User: The target is the chemotaxis protein CheX from Oscillospiraceae.

Target sequence: MNTALPKDQLQEVLDRITREVTRESVGIQLAQGESSPGEDLCTVHIGFSQGFHSTLSLRADTAMLTRLTQSFIQEENVIPQDVEDVAKEYFNVLCGQISSALFQATKIASRFTVPAFQQGSFSPEDYQEQFVLSYADENNGSAQLVHFVPVTGEQPETGDTTQTNEEKRR

Starting minibinder: RRRRRRRRIYLFFFAQLKRYYKKYFKDVDDDDDDDEEVIYLALQLFNILRNSRYFKVFKEYFPDVVDEIDDDNEESLVKVFLRFLR

A model of the two together, with the target as the first chain:
Amino acid sequence: MNTALPKDQLQEVLDRITREVTRESVGIQLAQGESSPGEDLCTVHIGFSQGFHSTLSLRADTAMLTRLTQSFIQEENVIPQDVEDVAKEYFNVLCGQISSALFQATKIASRFTVPAFQQGSFSPEDYQEQFVLSYADENNGSAQLVHFVPVTGEQPETGDTTQTNEEKRR
Amino acid sequence: RRRRRRRRIYLFFFAQLKRYYKKYFKDVDDDDDDDEEVIYLALQLFNILRNSRYFKVFKEYFPDVVDEIDDDNEESLVKVFLRFLR
């Protein structure tokens, strides 16, 4: 258990906030479905702690993140650095609103880390299980929001799977 | 071009913060800044700013408050941030 919410209620919050923020911030209508991103995908992820324990990850077709970036900055000509910069800030805003919604539901505050971005898929080294919300946009782009449940009983010597200082992992 | 794109990302980011503030705080007036629930909601909103590349800009705008950051000053910084969004 990584929140005070049952799984179904947690998934409802994650889904509602993801669809609301995406529509409101960049004008993209997400439809829940079963699609998954193709081979050309990017991932942005954030670690949550305290009231909500998760590695939360958004993986999406690069084309979909490019369209999101074009909408975000109102410019058709974007470069890969723009996509990374915008994906990070978009996910930062999304995770902040997820955090507020979880606080309103549970009265337990959470904290989250700076976003990390990479080409290709991401999974933490160690997790107990994962829960996936799958989305498509109007252009048949696919995205998935993935909640990785951290290993129970993790102690300071192993640390958070998303935020170990890199000097410790030489 | 690079400067123009960075300015657009910056403006859009803060517009999202203001829209989020209006969504969750629309019935909260200035006298409610001491309400613990308001402070905790504002801390969640502040984490967006703290984790962004634009936190440096915020710190330059409020240097006297930010230079004393610790757990005891976090609530004061959040109140300054709420004033900035208003």

Reply: The structures and binding effects here are model predictions, so experiments might show something different.

User: How does F12M+Y24M compare with the starting design, our reference?

Reply: It is predicted to bind comparably, so the reference stays. In the binder's first helix, Met12 still touches target Phe72 but loses Ser25, and Met24 gives up the tyrosine's contact with target Gln104. New hydrogen bonds elsewhere may compensate.

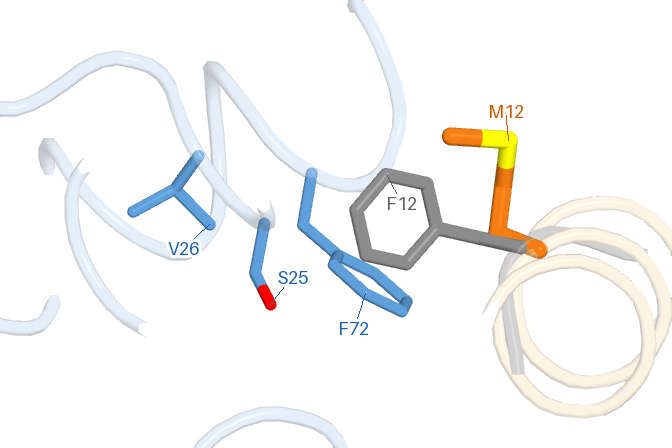
F12M near target Ser25, Val26 and Phe72, with the old side chain gray, the new one orange and target residues blue. Throughout, dashed lines are the polar contacts of just the one model drawn; the text follows the consensus of the predictions, so the two can differ.

User: Does F12L+E74Q reduce affinity?

Reply: Yes, predicted affinity falls. Binder Leu12 keeps only target Phe72, while neutral Gln74, in the binder's fifth helix, loses the salt bridge to target Arg111. Methionine shed the same contact at position 12 without evident cost, so the missing bridge may matter.

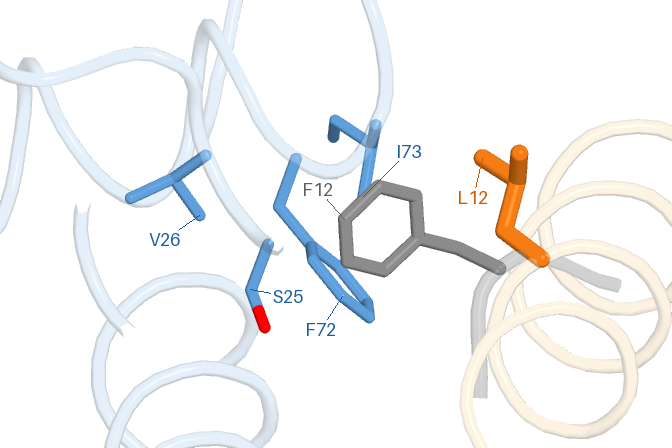
F12L near target Ser25, Phe72 and Ile73.

User: Give me a call on F13W+K23L+Q44R: keep, cut, or indifferent?

Reply: Cut; modelled binding is far worse, with no reliable placement on the target. In the reference, binder Phe13 rests against target Glu89 and Val93, Lys23 pairs with target Glu20 and Glu24, and Gln44, in the second helix, hydrogen-bonds to target Ser99 and the Ser110 backbone. Added bulk or altered charge could be responsible.

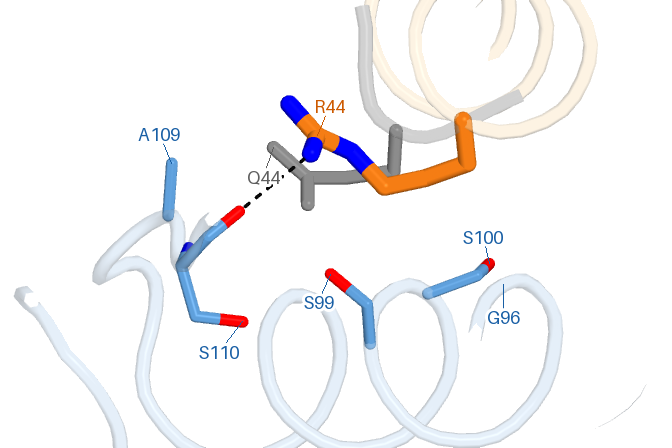
Q44R near target Gly96, Ser99, Ser100 and Ser110.

User: How does R8E+Y54K alter recognition of the target?

Reply: Predicted recognition worsens sharply, and the binder's position becomes uncertain. Binder Arg8 had a salt bridge with target Glu75, which a glutamate would probably repel. The binder's loop residue Tyr54 had leaned on target Glu89, and its replacement may contribute.

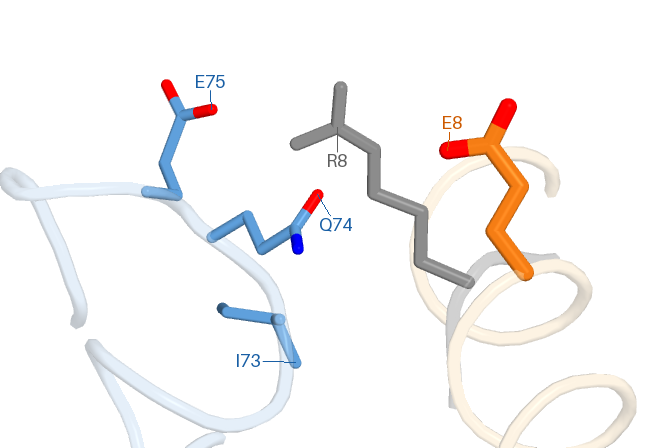
R8E near target Ile73, Gln74 and Glu75.

User: How does I9L+F12M+L41H compare with the reference?

Reply: Expected binding is about the same. Binder Leu9 retains target Ile73 and Val86 and adds Phe72 and Asp85, while Met12 again loses target Ser25. Binder His41 trades contact with target Phe103 for a hydrogen bond to Ser100. Gains and losses seem to cancel.

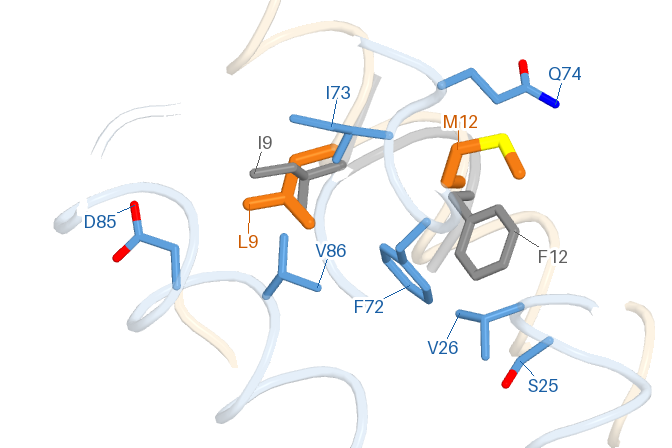
I9L and F12M near target Ser25, Phe72, Ile73 and Val86.

User: Does N47Q+I48H reduce affinity?

Reply: Yes, computed affinity drops steeply, and no dependable complex emerges. Binder Asn47 lay against target Phe112, and Ile48 against target Asn92, Val93 and Gly96. That close fit may leave little room for a longer amide or a polar ring.

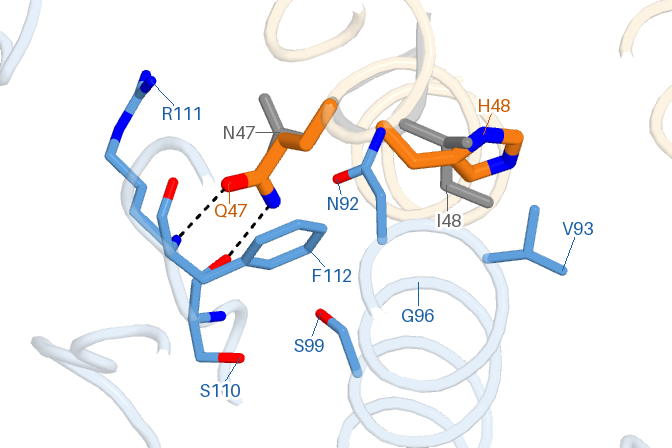
N47Q and I48H near target Asn92, Val93, Gly96 and Phe112.

User: Keep or cut R8L+F12S+S52Y?

Reply: Cut; predicted binding worsens, and the arrangement is uncertain. The mutant removes the charge that paired binder Arg8 with target Glu75 and the ring that covered target Ser25 and Phe72. It also enlarges binder Ser52, which only grazed target Glu89 and Asn92. Any of these could hurt.

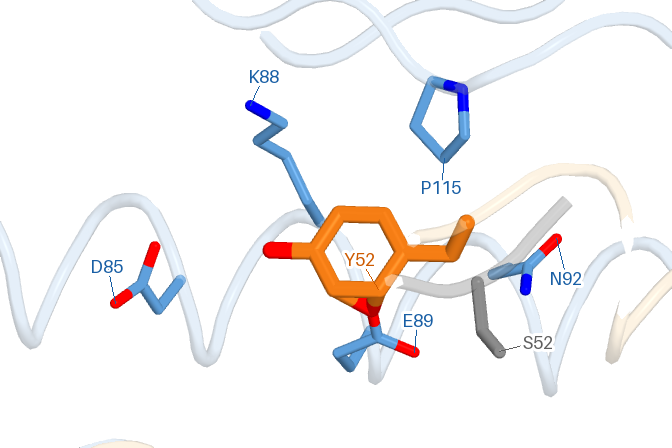
S52Y near target Lys88, Glu89 and Asn92.

User: What does Y40W+L45I+N51D do to recognition?

Reply: Modelled recognition is much poorer, with no trustworthy binding position. Binder Tyr40 touched target Phe103, and Leu45 had no lasting contact. Binder Asn51 hydrogen-bonded to the backbone of target Phe112 and Thr113. Aspartate lacks its amide donor, which is one possible cause.

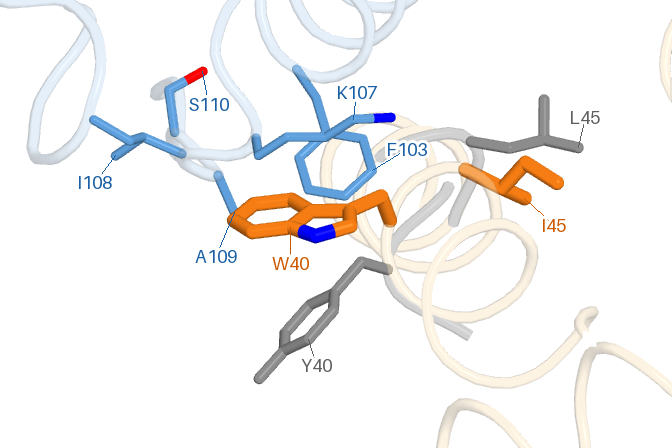
Y40W and L45I, laid onto the earlier design's pose, near target Phe103, Lys107 and Ala109.

User: How does F12W+R53V compare with the reference?

Reply: It is predicted to bind better and becomes the reference. Binder Trp12 keeps target Ser25 and Phe72, extends to Glu89, Tyr90 and Val93, and hydrogen-bonds to the Ser25 backbone. Binder Val53 loses the salt bridge to target Asp85 but retains its backbone bond to Glu89. The broader ring plausibly fills this site better, though neither mutation appears alone.

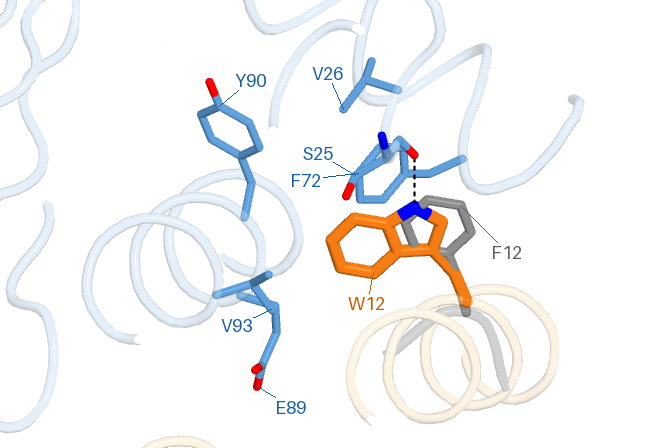
F12W near target Ser25, Phe72, Glu89, Tyr90 and Val93.

User: Does Y24F+Q44E reduce affinity?

Reply: Yes, expected affinity falls greatly. Binder Phe24 keeps target Ser100 and Gln104 but loses Gln97. Binder Glu44 still bonds to target Ser99, but no longer to the Ser110 backbone. With arginine also part of a much poorer mutant, this position may tolerate charge badly.

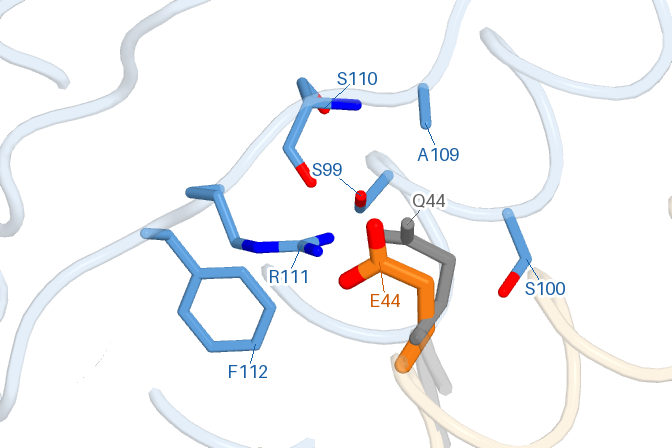
Q44E near target Ser99, Ser100 and Ser110.

User: What is your call on R19L+S52T?

Reply: Cut; computed binding worsens. Binder Leu19 loses the arginine's contact with target Glu24, while Thr52 preserves the serine's hydrogen bond to target Glu89. Removing a positive charge beside an acidic residue may be the cost, though binder Leu41 also slips off target Phe103.

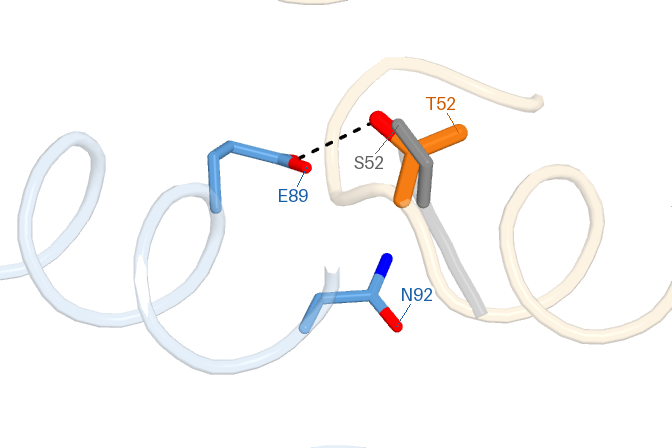
S52T near target Glu89 and Asn92.

User: How does Y40F+Q44N alter recognition?

Reply: Predicted recognition improves, making this the reference. Binder Phe40 touches target Phe103 and Ala109 just as tyrosine did, so the hydroxyl looks dispensable. Binder Asn44 gives up the target's Ser110 backbone, keeps Ser99, and adds hydrogen bonds to Ser100 and the Gly96 backbone. A shorter neutral amide may suit these small residues, although the gain belongs to the pair.

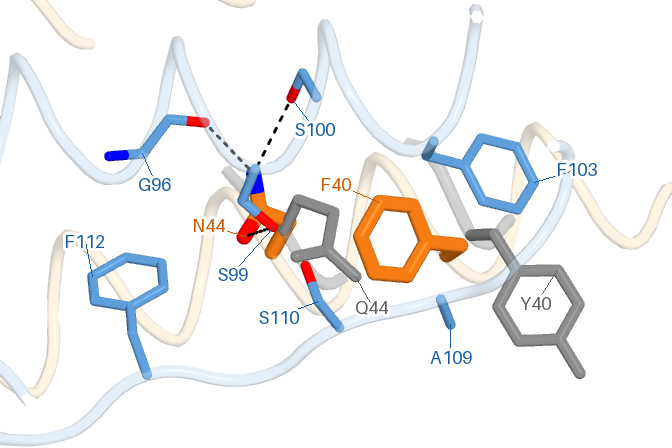
Y40F and Q44N near target Gly96, Ser99, Ser100 and Phe103.

User: How does R5K+Y21F+Y24N compare with the reference?

Reply: It is expected to bind worse. Binder Lys5 keeps the salt bridge to target Asp82 but loses Glu75, and position 21 has no stable contact either way. Binder Asn24 replaces ring packing on target Ser100 and Gln104 with hydrogen bonds, and loses target Gln97. Binder Tyr20 and Asn44 both stop bonding to target Ser100, which may explain the decline.

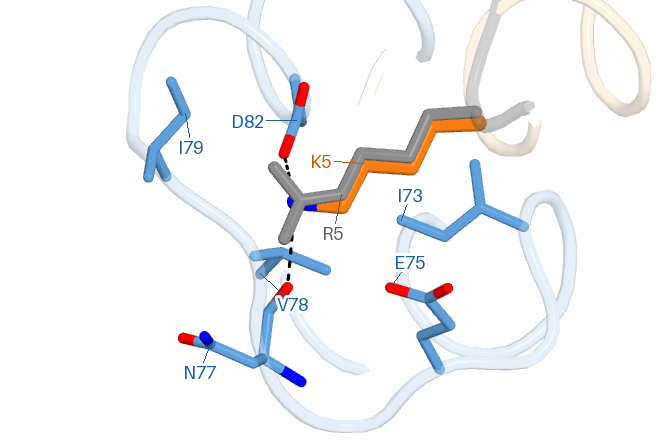
R5K near target Ile73, Glu75, Asn77 and Asp82.

User: Does R5K+L41F reduce affinity?

Reply: No, predicted affinity seems steady, and the reference stays. Here binder Lys5 pairs with both target Glu75 and Asp82, suggesting lysine can stand in for arginine. Binder Phe41 reaches beyond target Ser100 to Phe103 and Gln104, without a net benefit.

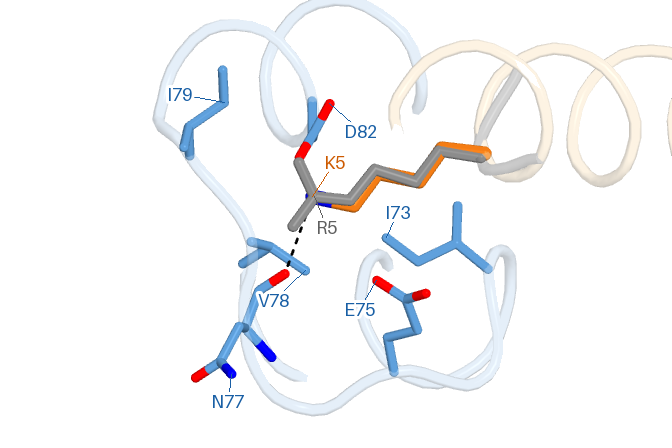
R5K near target Glu75, Asn77 and Asp82.

User: Keep or cut W12R+Y54W?

Reply: Cut; modelled binding worsens. Binder Arg12 contacts target Phe72 and Gln74 but abandons Ser25, Glu89, Tyr90 and Val93. Binder Trp54 sits more firmly against target Asp85 and Glu89, which apparently cannot offset vacating the tryptophan's site.

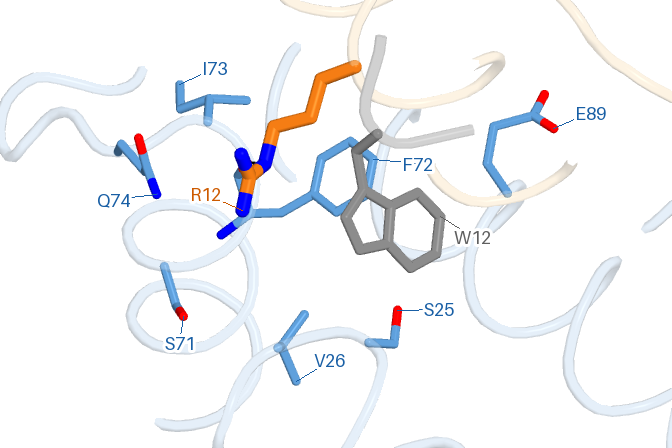
W12R near target Ser25, Phe72, Gln74 and Glu89.

User: How does F14Y+L41F+Y54S alter recognition?

Reply: Predicted recognition improves greatly, and all three mutations are kept. Binder Phe41 again adds target Phe103 and Gln104, and Ser54 hydrogen-bonds to target Glu89, which tyrosine only brushed. Position 14 has no persistent contact before or after. Since L41F with R5K changed little, Ser54 or the combination may matter, but nothing isolates the cause.

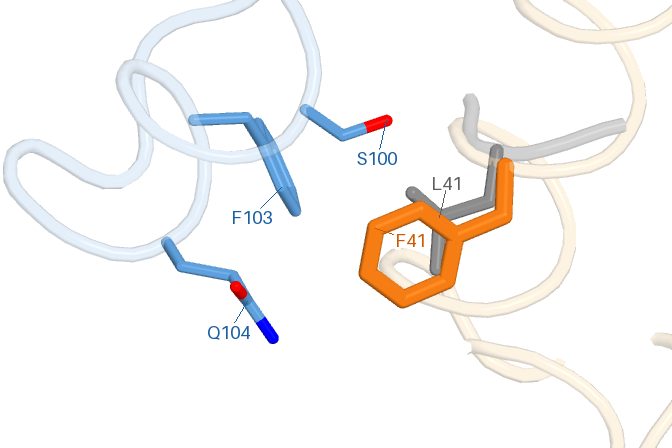
L41F near target Ser100, Phe103 and Gln104.

User: Which design is best overall?

Reply: That last mutant, which carries F12W+F14Y+Y40F+L41F+Q44N+R53V+Y54S. It has a confidently modelled interface and is predicted to bind far better than the start.

Final sequence: RRRRRRRRIYLWFYAQLKRYYKKYFKDVDDDDDDDEEVIFFALNLFNILRNSVSFKVFKEYFPDVVDEIDDDNEESLVKVFLRFLR

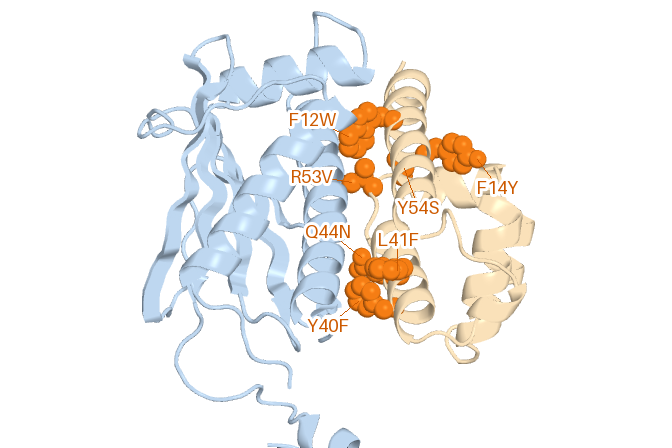
The final complex, with the target pale blue, the binder pale orange and side chains that differ from the start as orange spheres.

User: What does this target want from a binder?

Reply: On the binder's first helix, the predictions favor positive residues at 5 and 8, facing the target's Glu75 and Asp82 patch, and arginine at 19 beside target Glu24. They favor hydrophobic residues at 9 and 13, tryptophan at 12 between target Ser25, Phe72 and Tyr90, and tyrosines at 20 and 24 near target Ser100.

On the second helix, they favor phenylalanines at 40 and 41 against target Phe103, isoleucine at 48 over target Gly96, and asparagines at 44, 47 and 51 bonding to the target's serines and backbone. In the following loop, serines at 52 and 54 offer hydroxyls to target Glu89.

They argue against charge at binder positions 12 and 44, acids at 8 and 51, and extra bulk at 13, 47, 48 and 52. Every mutant combines mutations, so these single-position preferences remain inferences.